The target is an OmpA-like domain-containing protein from Rhodocyclales, and the sequence used here may be a single domain of it. The site combines an exposed β-strand edge with the neighboring helix and loops, and the binder is a nanobody of 121 residues.

Target sequence: MGRIQLDQLANRIRELNLNVVLAVGHTDRLGSNAYNQRLSERRVAAVKSYLVSQGVEAGRIYTEGRGESQPLTGTACDAIVNRAELIACLQPDRRVEVIALR

Starting nanobody: QVQLVETGGGSVQAGDSLTLSCAASERLSSIYSMGWYRQVPGKEREPVAALIISDGSTNYADSVEGRFTISRDNAKNTMYLRMSSLKPEDTAVYYCAARFEITPEIYEIYWGQGTQVTVSS

Folding the sequences together gives this model.
């Protein structure tokens, strides 16, 4: 399922001759800064690797890991004390964001 | 390709209110989340407020909580940021962003052009 949608992104990048693809990885705030930095880097590396396998030139794809430094959830989860509920609330922070430009 | 157009920026005095608008070229129901970011020259763009479209949940940066409110009008494909009790430190270029889910945890993000908000003391 997800591979079909990533295939469509790869096709659009190729067909529209999009020359700059920026993929930025993010984590939630749980865990150390160093751990989260590496995790975010691994996430974007996986996305880049898949896009390359679908024919996007590696030189068009720029990747960056940002660890937990740019949360999408802001303060929405700050009052949650139950660990499982907190992990679920922070899910939007665990993400890769892709920008494709001409 | 999704287009986002911000309007509503301007110069105001500390304590004033201002409402920003972000008109999307797509129906909001096709968007995973929308949000507002701001950037001061020489600093990285920072999140201000976000709205997850499917469930309506909102979140805010600590520095604006209680003063800013994010909202939407689905009929107009528009998101808003109502900013009250503005402070000089709220001075920035404000950008709206929309995230479209490609697959779980991977999103394509689109940005508006930005609108300047200047708050004088």
């Amino acid at each position: 399922m997800g591979r079909i949608q990533l295939d469509q992104l790869a096709n659009r990048i190729r067909e529209l001759n999009l020359n700059v693809v920026l993929a930025v990885g993010h984590t939630d705030r749980l865990g150390s800064n160093a751990y989260n930095q590496r995790l975010s880097e691994r996430r974007v590396a996986a996305v880049k690797s898949y896009l390359v396998s679908q024919g996007v030139e590696a030189g068009r794809i720029y990747t960056e890991g940002r660890g937990e430094s740019q949360p999408l959830t802001g303060t929405a989860c700050d009052a949650i004390v139950n660990r499982a509920e907190l992990i679920a609330c922070l899910q939007p922070d665990r993400r890769v964001e892709v920008i494709a430009l001409r | 390709q999704v287009q986002l157009v911000e309007t509503g920026g301007g110069s105001v005095q500390a304590g004033d209110s201002l409402t920003l608008s972000c008109a999307a070229s797509e129906r909001l129901s096709s968007i995973y989340s929308m949000g507002w970011y701001r950037q001061v020259p020489g600093k990285e763009r920072e999140p201000v407020a976000a709205l997850i479209i499917s469930d309506g949940s909102t979140n805010y940066a600590d520095s604006v909580e209680g003063r800013f409110t994010i909202s939407r009008d689905n009929a107009k494909n528009t998101m808003y940021l109502r900013m009250s009790s503005l402070k000089p430190e709220d001075t920035a270029v404000y950008y709206c962003a929309a995230r479209f889910e490609i697959t779980p945890e991977i999103y394509e993000i689109y940005w508006g052009q930005g609108t300047q908000v200047t708050v004088s003391s």

Numbering runs sequentially along each chain rather than following an antibody scheme. All structures and outcomes come from a prediction model, so real binding may differ.

At the start, the nanobody's CDR3 lies along the target strand, and its residues 105, 107 and 109 form backbone hydrogen bonds with target Val96 and Val98. Framework Glu44 adds a salt bridge to target Arg66. Each variant mutates the running best, initially this design, and is compared with it.

We begin with Tyr32 to Lys in CDR1 and Glu105 to Gln in CDR3. Tyr32 grazes target Gln91 and Pro92, while Glu105 pairs with the backbone of Val96. Predicted affinity decreases. Gln105 keeps the pairing and rests against target Arg94, but Lys32 finds no steady partner. Both mutations make the binder more positive, which may be unwelcome near the target's arginines.

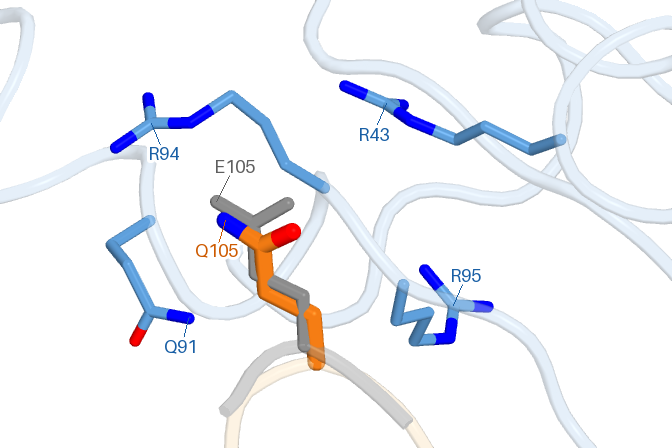
Glu105 to Gln near target Arg43, Gln91, Arg94 and Arg95, with the old side chain gray, the new one orange and target residues blue. Throughout, dashed lines are the polar contacts of just the one model drawn; only those that persist from model to model count as bonds in the text.

Next come Arg99 to Lys and Ile102 to Leu. Arg99 touches target Leu72 and forms a salt bridge with Glu97, close to the like-charged Arg95; Ile102 lies against target Gln5 and Leu6. The pair is expected to help and becomes the running best. Lys99 keeps the salt bridge, Leu102 keeps the helix contacts, and binder Glu105 gains a salt bridge to target Arg43. The slimmer lysine may fit better beside Arg95, although the repulsion remains.

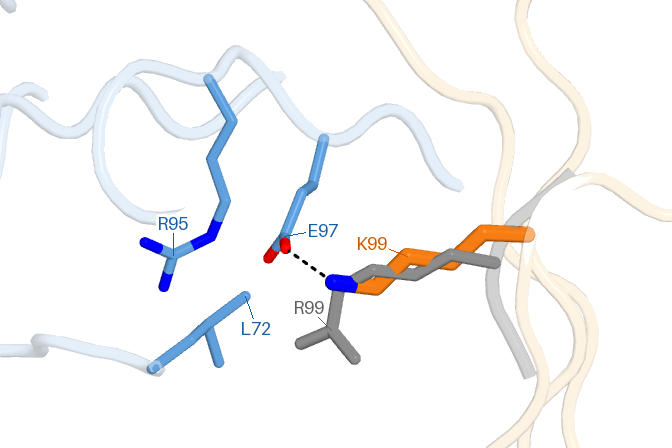
Arg99 to Lys beside target Leu72, Arg95 and Glu97.

Now consider Asn59 to Gln, Thr103 to Met and Glu105 to Asp. CDR2's Asn59 skims the target loop around Leu72, Thr103 touches target Gly2, and Glu105 bridges to Arg43 and Arg94. The predicted effect is strongly negative, and the model cannot place the binder reliably. Aspartate may be too short for those salt bridges, but any of the mutations could be responsible.

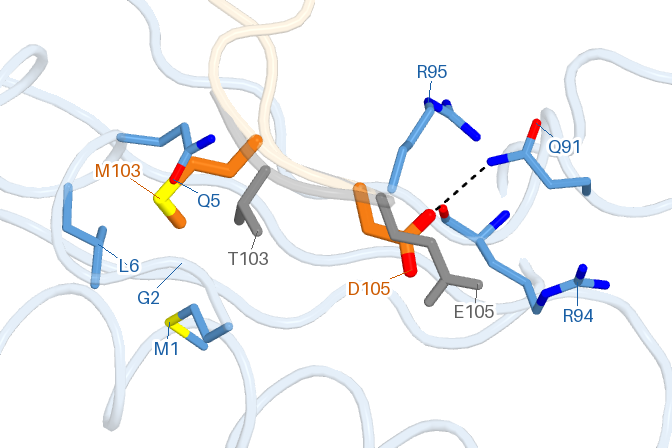
Glu105 to Asp and Thr103 to Met near target Gly2, Gln5, Arg94 and Arg95.

Another variant combines Glu105 to Ser, Glu108 to Leu and Ile109 to Val. Glu105 holds the salt bridges just described, Glu108 has one with target Arg12, and Ile109 leans on target Glu97. The modelled interaction gets stronger, and all three are carried forward. The binder shifts: Ser105 hydrogen-bonds to target Gln91, Leu108 meets Arg12 and Val98, and Val109 touches both Glu97 and Ile99. A closer fit along the strand seems to outweigh the lost salt bridges.

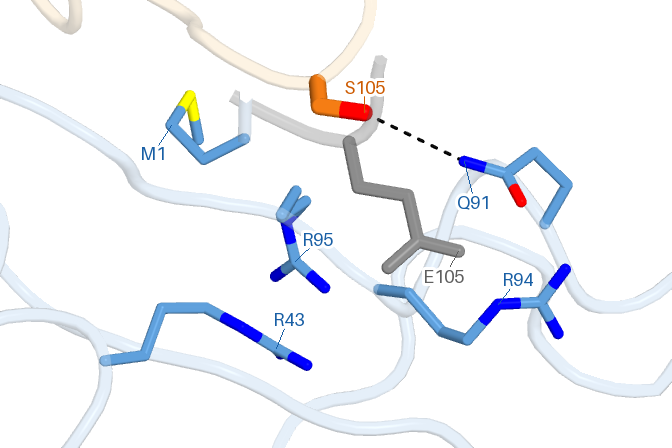
Glu105 to Ser near target Arg43, Gln91, Arg94 and Arg95.

From there, Ser105 to Asp and Val109 to Tyr replace the Gln91 hydrogen-bond partner and the side chain over target Glu97 and Ile99. Predicted affinity falls sharply, with no dependable binding position. Both residues pair with the target's backbone, so a poor fit at either could unsettle the whole loop.

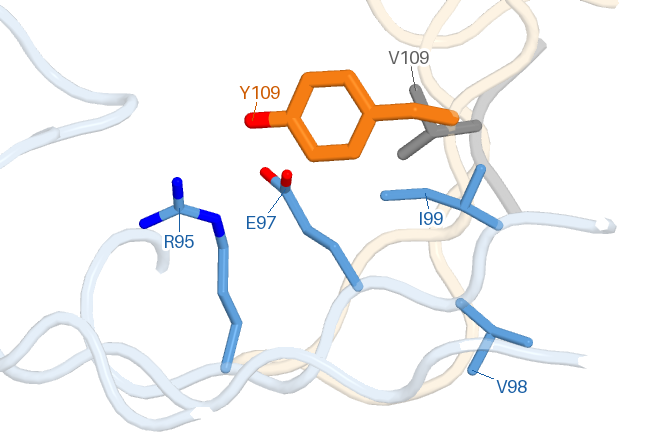
Val109 to Tyr, overlaid on the earlier design's pose, with target Arg95, Glu97, Val98 and Ile99.

Pro104 to Gln is tried with Tyr107 to His. The proline barely reaches target Gln5, whereas the tyrosine lies across Leu72 and Arg95. This is computed to be highly unfavorable. Gln104 touches target Gln91, and His107 keeps the backbone pairing but exchanges Leu72 for Glu97. The smaller ring may cover the site less well, and losing proline may loosen the loop.

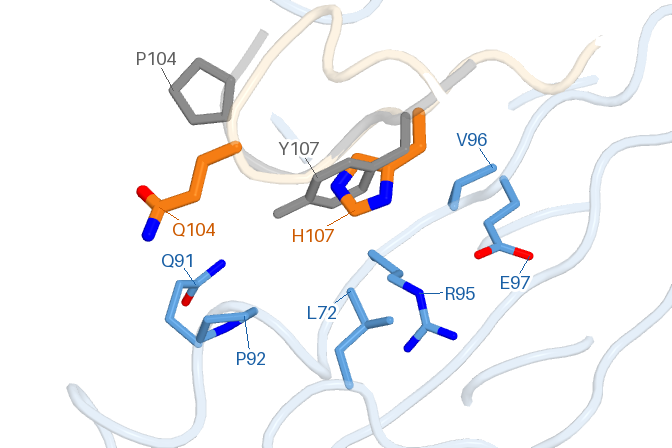
Tyr107 to His and Pro104 to Gln near target Leu72, Gln91, Arg95 and Glu97.

Take next Thr103 to Asn, Ser105 to Trp and Tyr107 to Gln. Thr103 now touches target Gln5 and hydrogen-bonds to Gln8, Ser105 bonds to Gln91, and Tyr107 covers Leu72 and Arg95. The combination is expected to hurt badly. Asn103 preserves its contacts, and Trp105 trades the Gln91 bond for target Met1, Gln5 and Arg94. Gln107 retains only backbone bonds, so lost aromatic packing is one plausible cost.

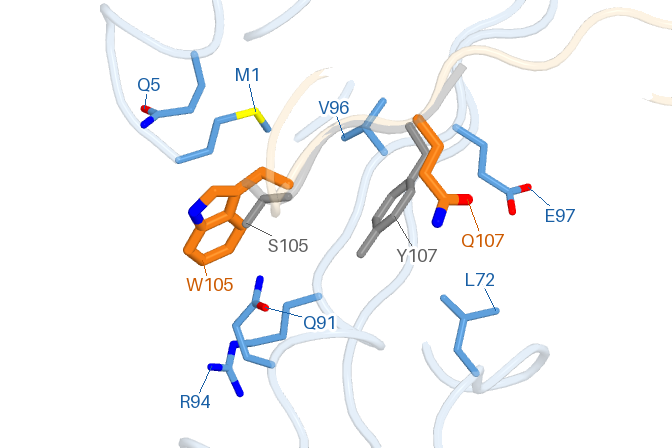
Tyr107 to Gln and Ser105 to Trp near target Met1, Gln5, Leu72 and Arg94.

Thr103 to Gly and Val109 to Ala trim side chains that meet the target helix at Gln5 and Gln8 and the strand at Glu97 and Ile99. The modelled interaction gets much weaker. Gly103 loses its hold on the helix, while Ala109 gives up Glu97 despite gaining a backbone bond to target Ala100. Backbone pairing apparently cannot replace side-chain fit, and glycine may also make the loop floppier.

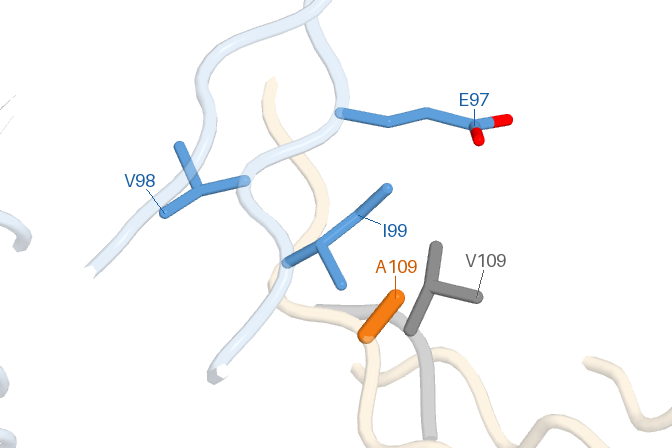
Val109 to Ala beside target Glu97, Val98 and Ile99.

Then come Ile52 to Leu in CDR2 and Ile106 to Val. Ile52 brushes target Leu72, and Ile106 sits against Met1, Gln5 and Leu9. The predicted effect is negative. Leu52 has no lasting contact, Val106 reaches only Met1, and binder Leu102 loses target Leu9. Valine probably underfills the hydrophobic space beside the helix.

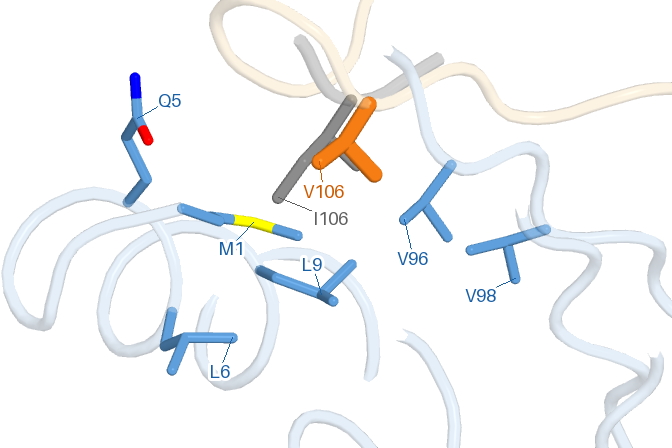
Ile106 to Val among target Met1, Gln5, Leu6 and Leu9.

Ser105 to Asp returns, now with Val109 to Leu, again altering the partners of target Gln91 and of Glu97 and Ile99. The pair is computed to be very unfavorable, and no reliable complex emerges. Aspartate is a recurring suspect, though charge alone cannot explain it, since glutamate was accommodated here. Leucine also lacks the β-branching that suits valine and isoleucine to strands.

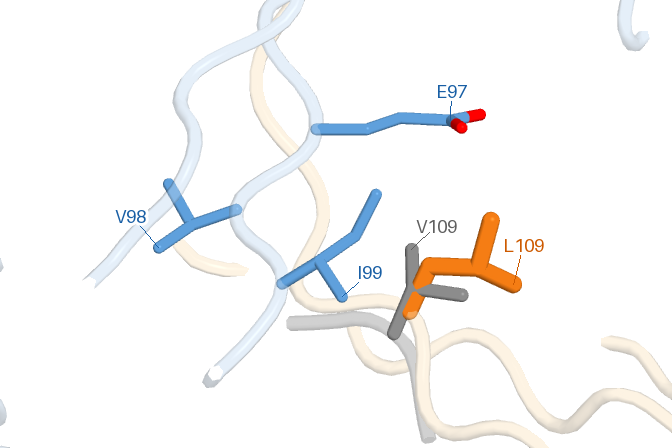
Val109 to Leu, overlaid on the earlier design's pose, with target Glu97, Val98 and Ile99.

Tyr32 to Met is combined with Thr103 to Asn and Ser105 to Trp. Tyr32 now rests on target Leu72, Thr103 meets Gln5 and Gln8, and Ser105 bonds to Gln91. Predicted affinity decreases steeply. Met32 keeps Leu72, Asn103 adds a bond to the backbone of Gln5, and Trp105 leaves Gln91 for Met1 and Gln5. The contacts do not explain so large a loss, but Tyr107 is intact this time, which casts suspicion on the Asn103 and Trp105 pair.

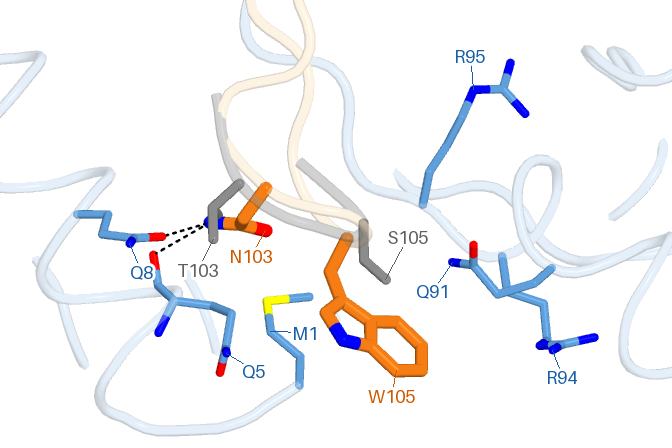
Ser105 to Trp and Thr103 to Asn near target Met1, Gln5, Gln8 and Gln91.

The following variant has Asn59 to Leu, Thr103 to Ser and Val109 to Tyr. The old residues touch, respectively, target Gly74, the helix glutamines, and Glu97 with Ile99. These mutations are expected to hurt greatly, and the binder's placement becomes uncertain. Tyr109 now appears without Asp105, consistent with a ring being too bulky there, though it is still not tested alone.

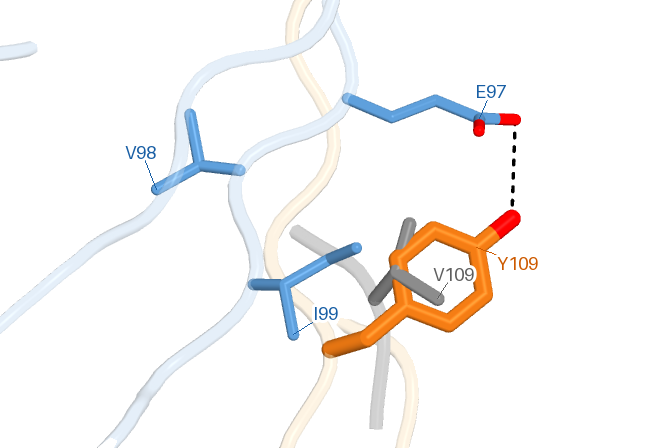
Val109 to Tyr beside target Glu97, Val98 and Ile99.

Asn59 to Gly and Tyr107 to Thr act on the contacts with target Gly74 and with Leu72 and Arg95. The predicted effect is severely negative, leaving no trustworthy pose to inspect. Threonine suits a strand but probably cannot span the surface that tyrosine covers.

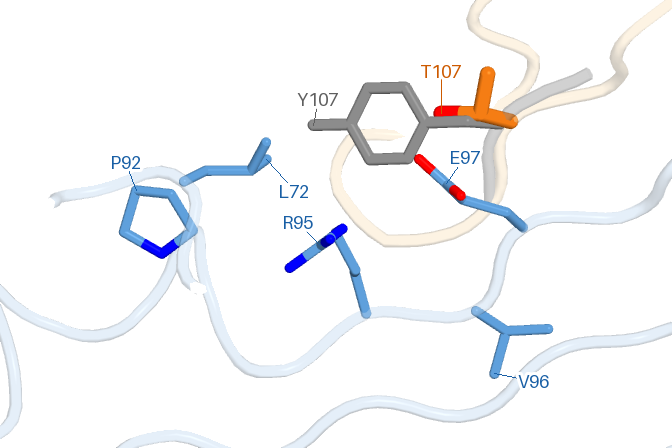
Tyr107 to Thr near target Leu72, Pro92, Arg95 and Glu97.

Now take Glu101 to Arg and Leu102 to Ile. Glu101 has no steady partner, and Leu102 lies against target Leu9 and Arg12. Predicted affinity increases, making this the running best. Arg101 hydrogen-bonds to target Gln91, and Ile102 keeps the helix contacts. Binder Ser105 lets go of Gln91, but the backbone of Pro104 bonds to it, while Thr103 and Ser105 bond to target Gln5. The gain plausibly comes from this richer network around the loop's tip.

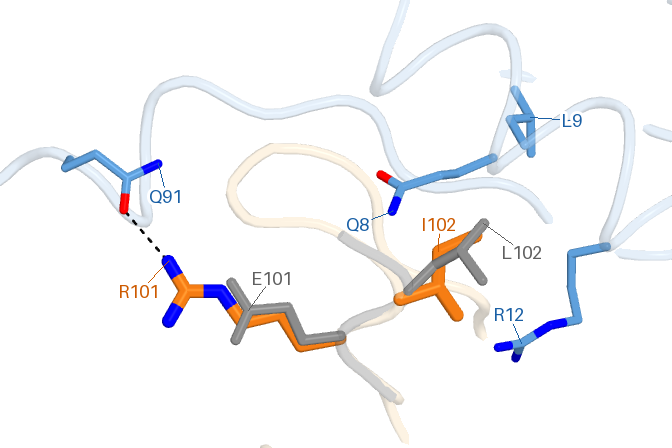
Leu102 to Ile and Glu101 to Arg near target Gln8, Leu9, Arg12 and Gln91.

Tyr32 to Phe, Ser33 to Thr and Tyr110 to Arg concern the interface rim. Tyr32 rests on target Leu72, Ser33 grazes it, and Tyr110 grazes Leu16. The modelled interaction gets weaker. Yet Phe32 adds target Pro92, Thr33 settles against Leu72, and Arg110 remains peripheral, so the contacts offer no clear explanation.

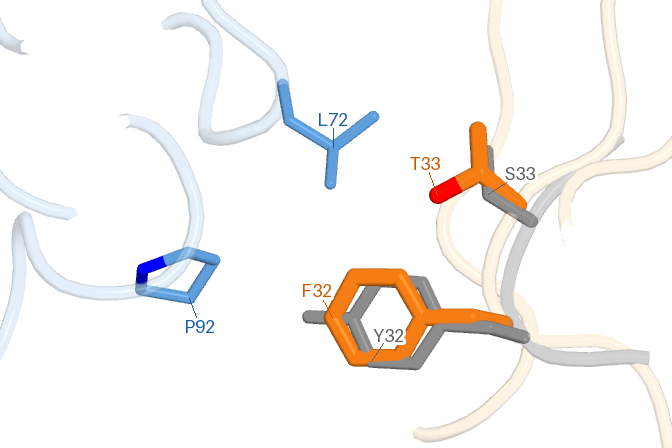
Tyr32 to Phe and Ser33 to Thr beside target Leu72 and Pro92.

Asn59 to Ser, Arg101 to Tyr and Ile106 to Tyr replace the partners of target Gly74, of Gln91, and of Met1, Gln5 and Leu9. This is computed to be strongly unfavorable. Ser59 and Tyr101 lose contact, whereas Tyr106 reaches further, to target Leu6, Val47 and Val96. The lost contacts may be the cost, or the hydroxyl of Tyr106 may sit poorly among nonpolar residues.

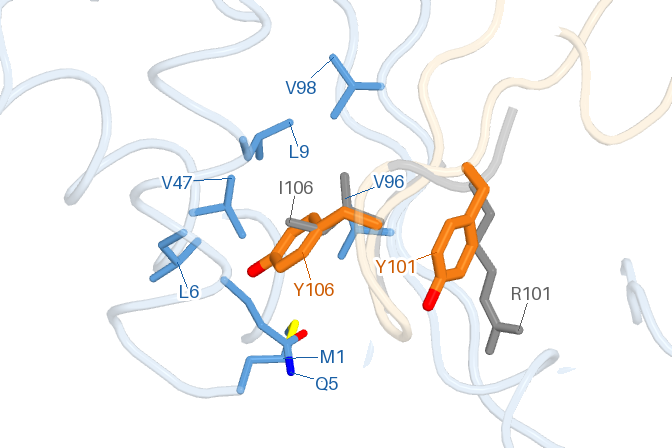
Ile106 to Tyr and Arg101 to Tyr, with target Leu6, Leu9, Val47 and Val96.

Consider Tyr32 to Val, Tyr107 to Trp and Val109 to Thr. Both tyrosines touch target Leu72, Tyr107 also covers Arg95 and Glu97, and Val109 meets Glu97 and Ile99. Predicted affinity drops substantially. Neither Val32 nor Trp107 holds Leu72, Thr109 hydrogen-bonds to Glu97 but leaves Ile99, and binder Glu44 loses its salt bridge to target Arg66. The new polar bonds seem a poor exchange for that packing.

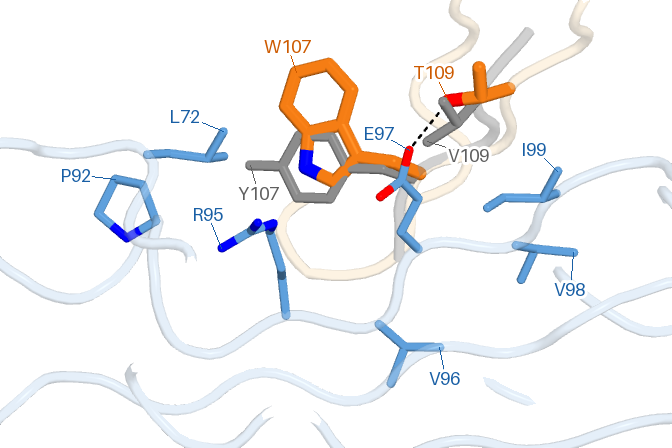
Tyr107 to Trp and Val109 to Thr near target Leu72, Arg95, Glu97 and Ile99.

Asn59 to Gln is paired with Ile106 to Phe, at the contacts with target Gly74 and with Met1, Gln5 and Leu9. Predicted affinity is essentially unchanged, and the running best stays. Gln59 adds a bond to the backbone of target Leu72, and Phe106 reaches the same residues as Tyr106 did, while binder Ile102 loses target Leu9. There is apparently room for a ring, with gains and losses perhaps cancelling.

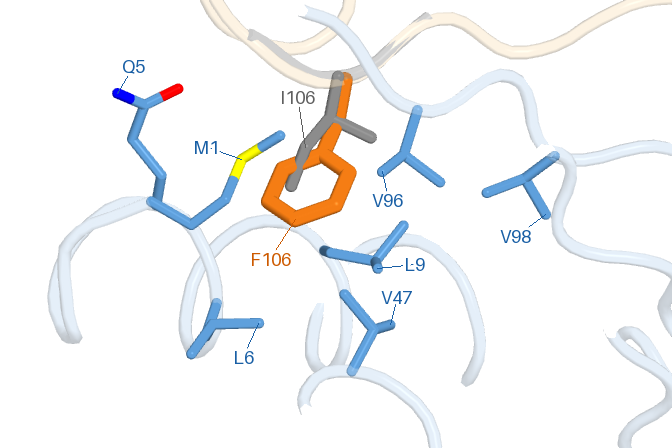
Ile106 to Phe among target Met1, Leu6, Leu9, Val47 and Val96.

Ser105 to Val and Ile106 to Ser alter a residue whose backbone bonds to target Gln5 and Val96, and its neighbor against Met1, Gln5 and Leu9. The pair is expected to hurt considerably, and the model finds no convincing arrangement. Serine would likely leave the hydrophobic space empty, while valine may crowd position 105.

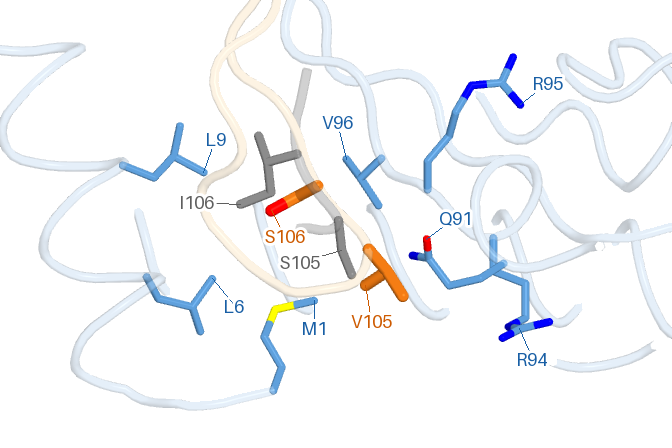
Ser105 to Val and Ile106 to Ser near target Met1, Leu6, Leu9 and Val96.

The overall best is the variant that introduced Arg101 and restored Ile102. It differs from the start by Arg99 to Lys, Glu101 to Arg, Glu105 to Ser, Glu108 to Leu and Ile109 to Val. Its predicted binding is much stronger, and its interface is modelled with confidence.

Final nanobody: QVQLVETGGGSVQAGDSLTLSCAASERLSSIYSMGWYRQVPGKEREPVAALIISDGSTNYADSVEGRFTISRDNAKNTMYLRMSSLKPEDTAVYYCAAKFRITPSIYLVYWGQGTQVTVSS

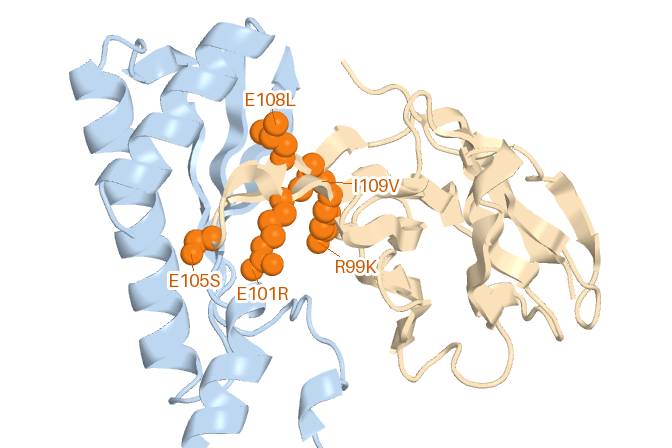
The whole final complex, with the target pale blue, the binder pale orange and side chains that differ from the start as orange spheres.

Because mutations always came in groups, the preferences at individual positions are inferences. The predictions favor a CDR3 whose residues 105, 107 and 109 pair with the backbone of target Val96 and Val98. Along this strand they favor a small serine at 105, tyrosine at 107 to cover target Leu72 and Arg95, leucine at 108 against Val98, and a compact β-branched hydrophobe at 109 over Glu97 and Ile99.

On the helix side, they favor sizeable nonpolar side chains at binder positions 102 and 106 near target Leu9, with phenylalanine tolerated at 106. Binder Arg101, Thr103 and Pro104 supply hydrogen bonds to target Gln91 and Gln5. Around this core, Tyr32 and Asn59 hold the target's Leu72 and Gly74 loop, and Lys99 and Glu44 form salt bridges to target Glu97 and Arg66.

The predictions argue against aspartate or tryptophan at 105, shrinking 106, replacing Tyr107, and bulky or very small residues at 109. They also warn against adding contacts at the expense of the close fit along the strand.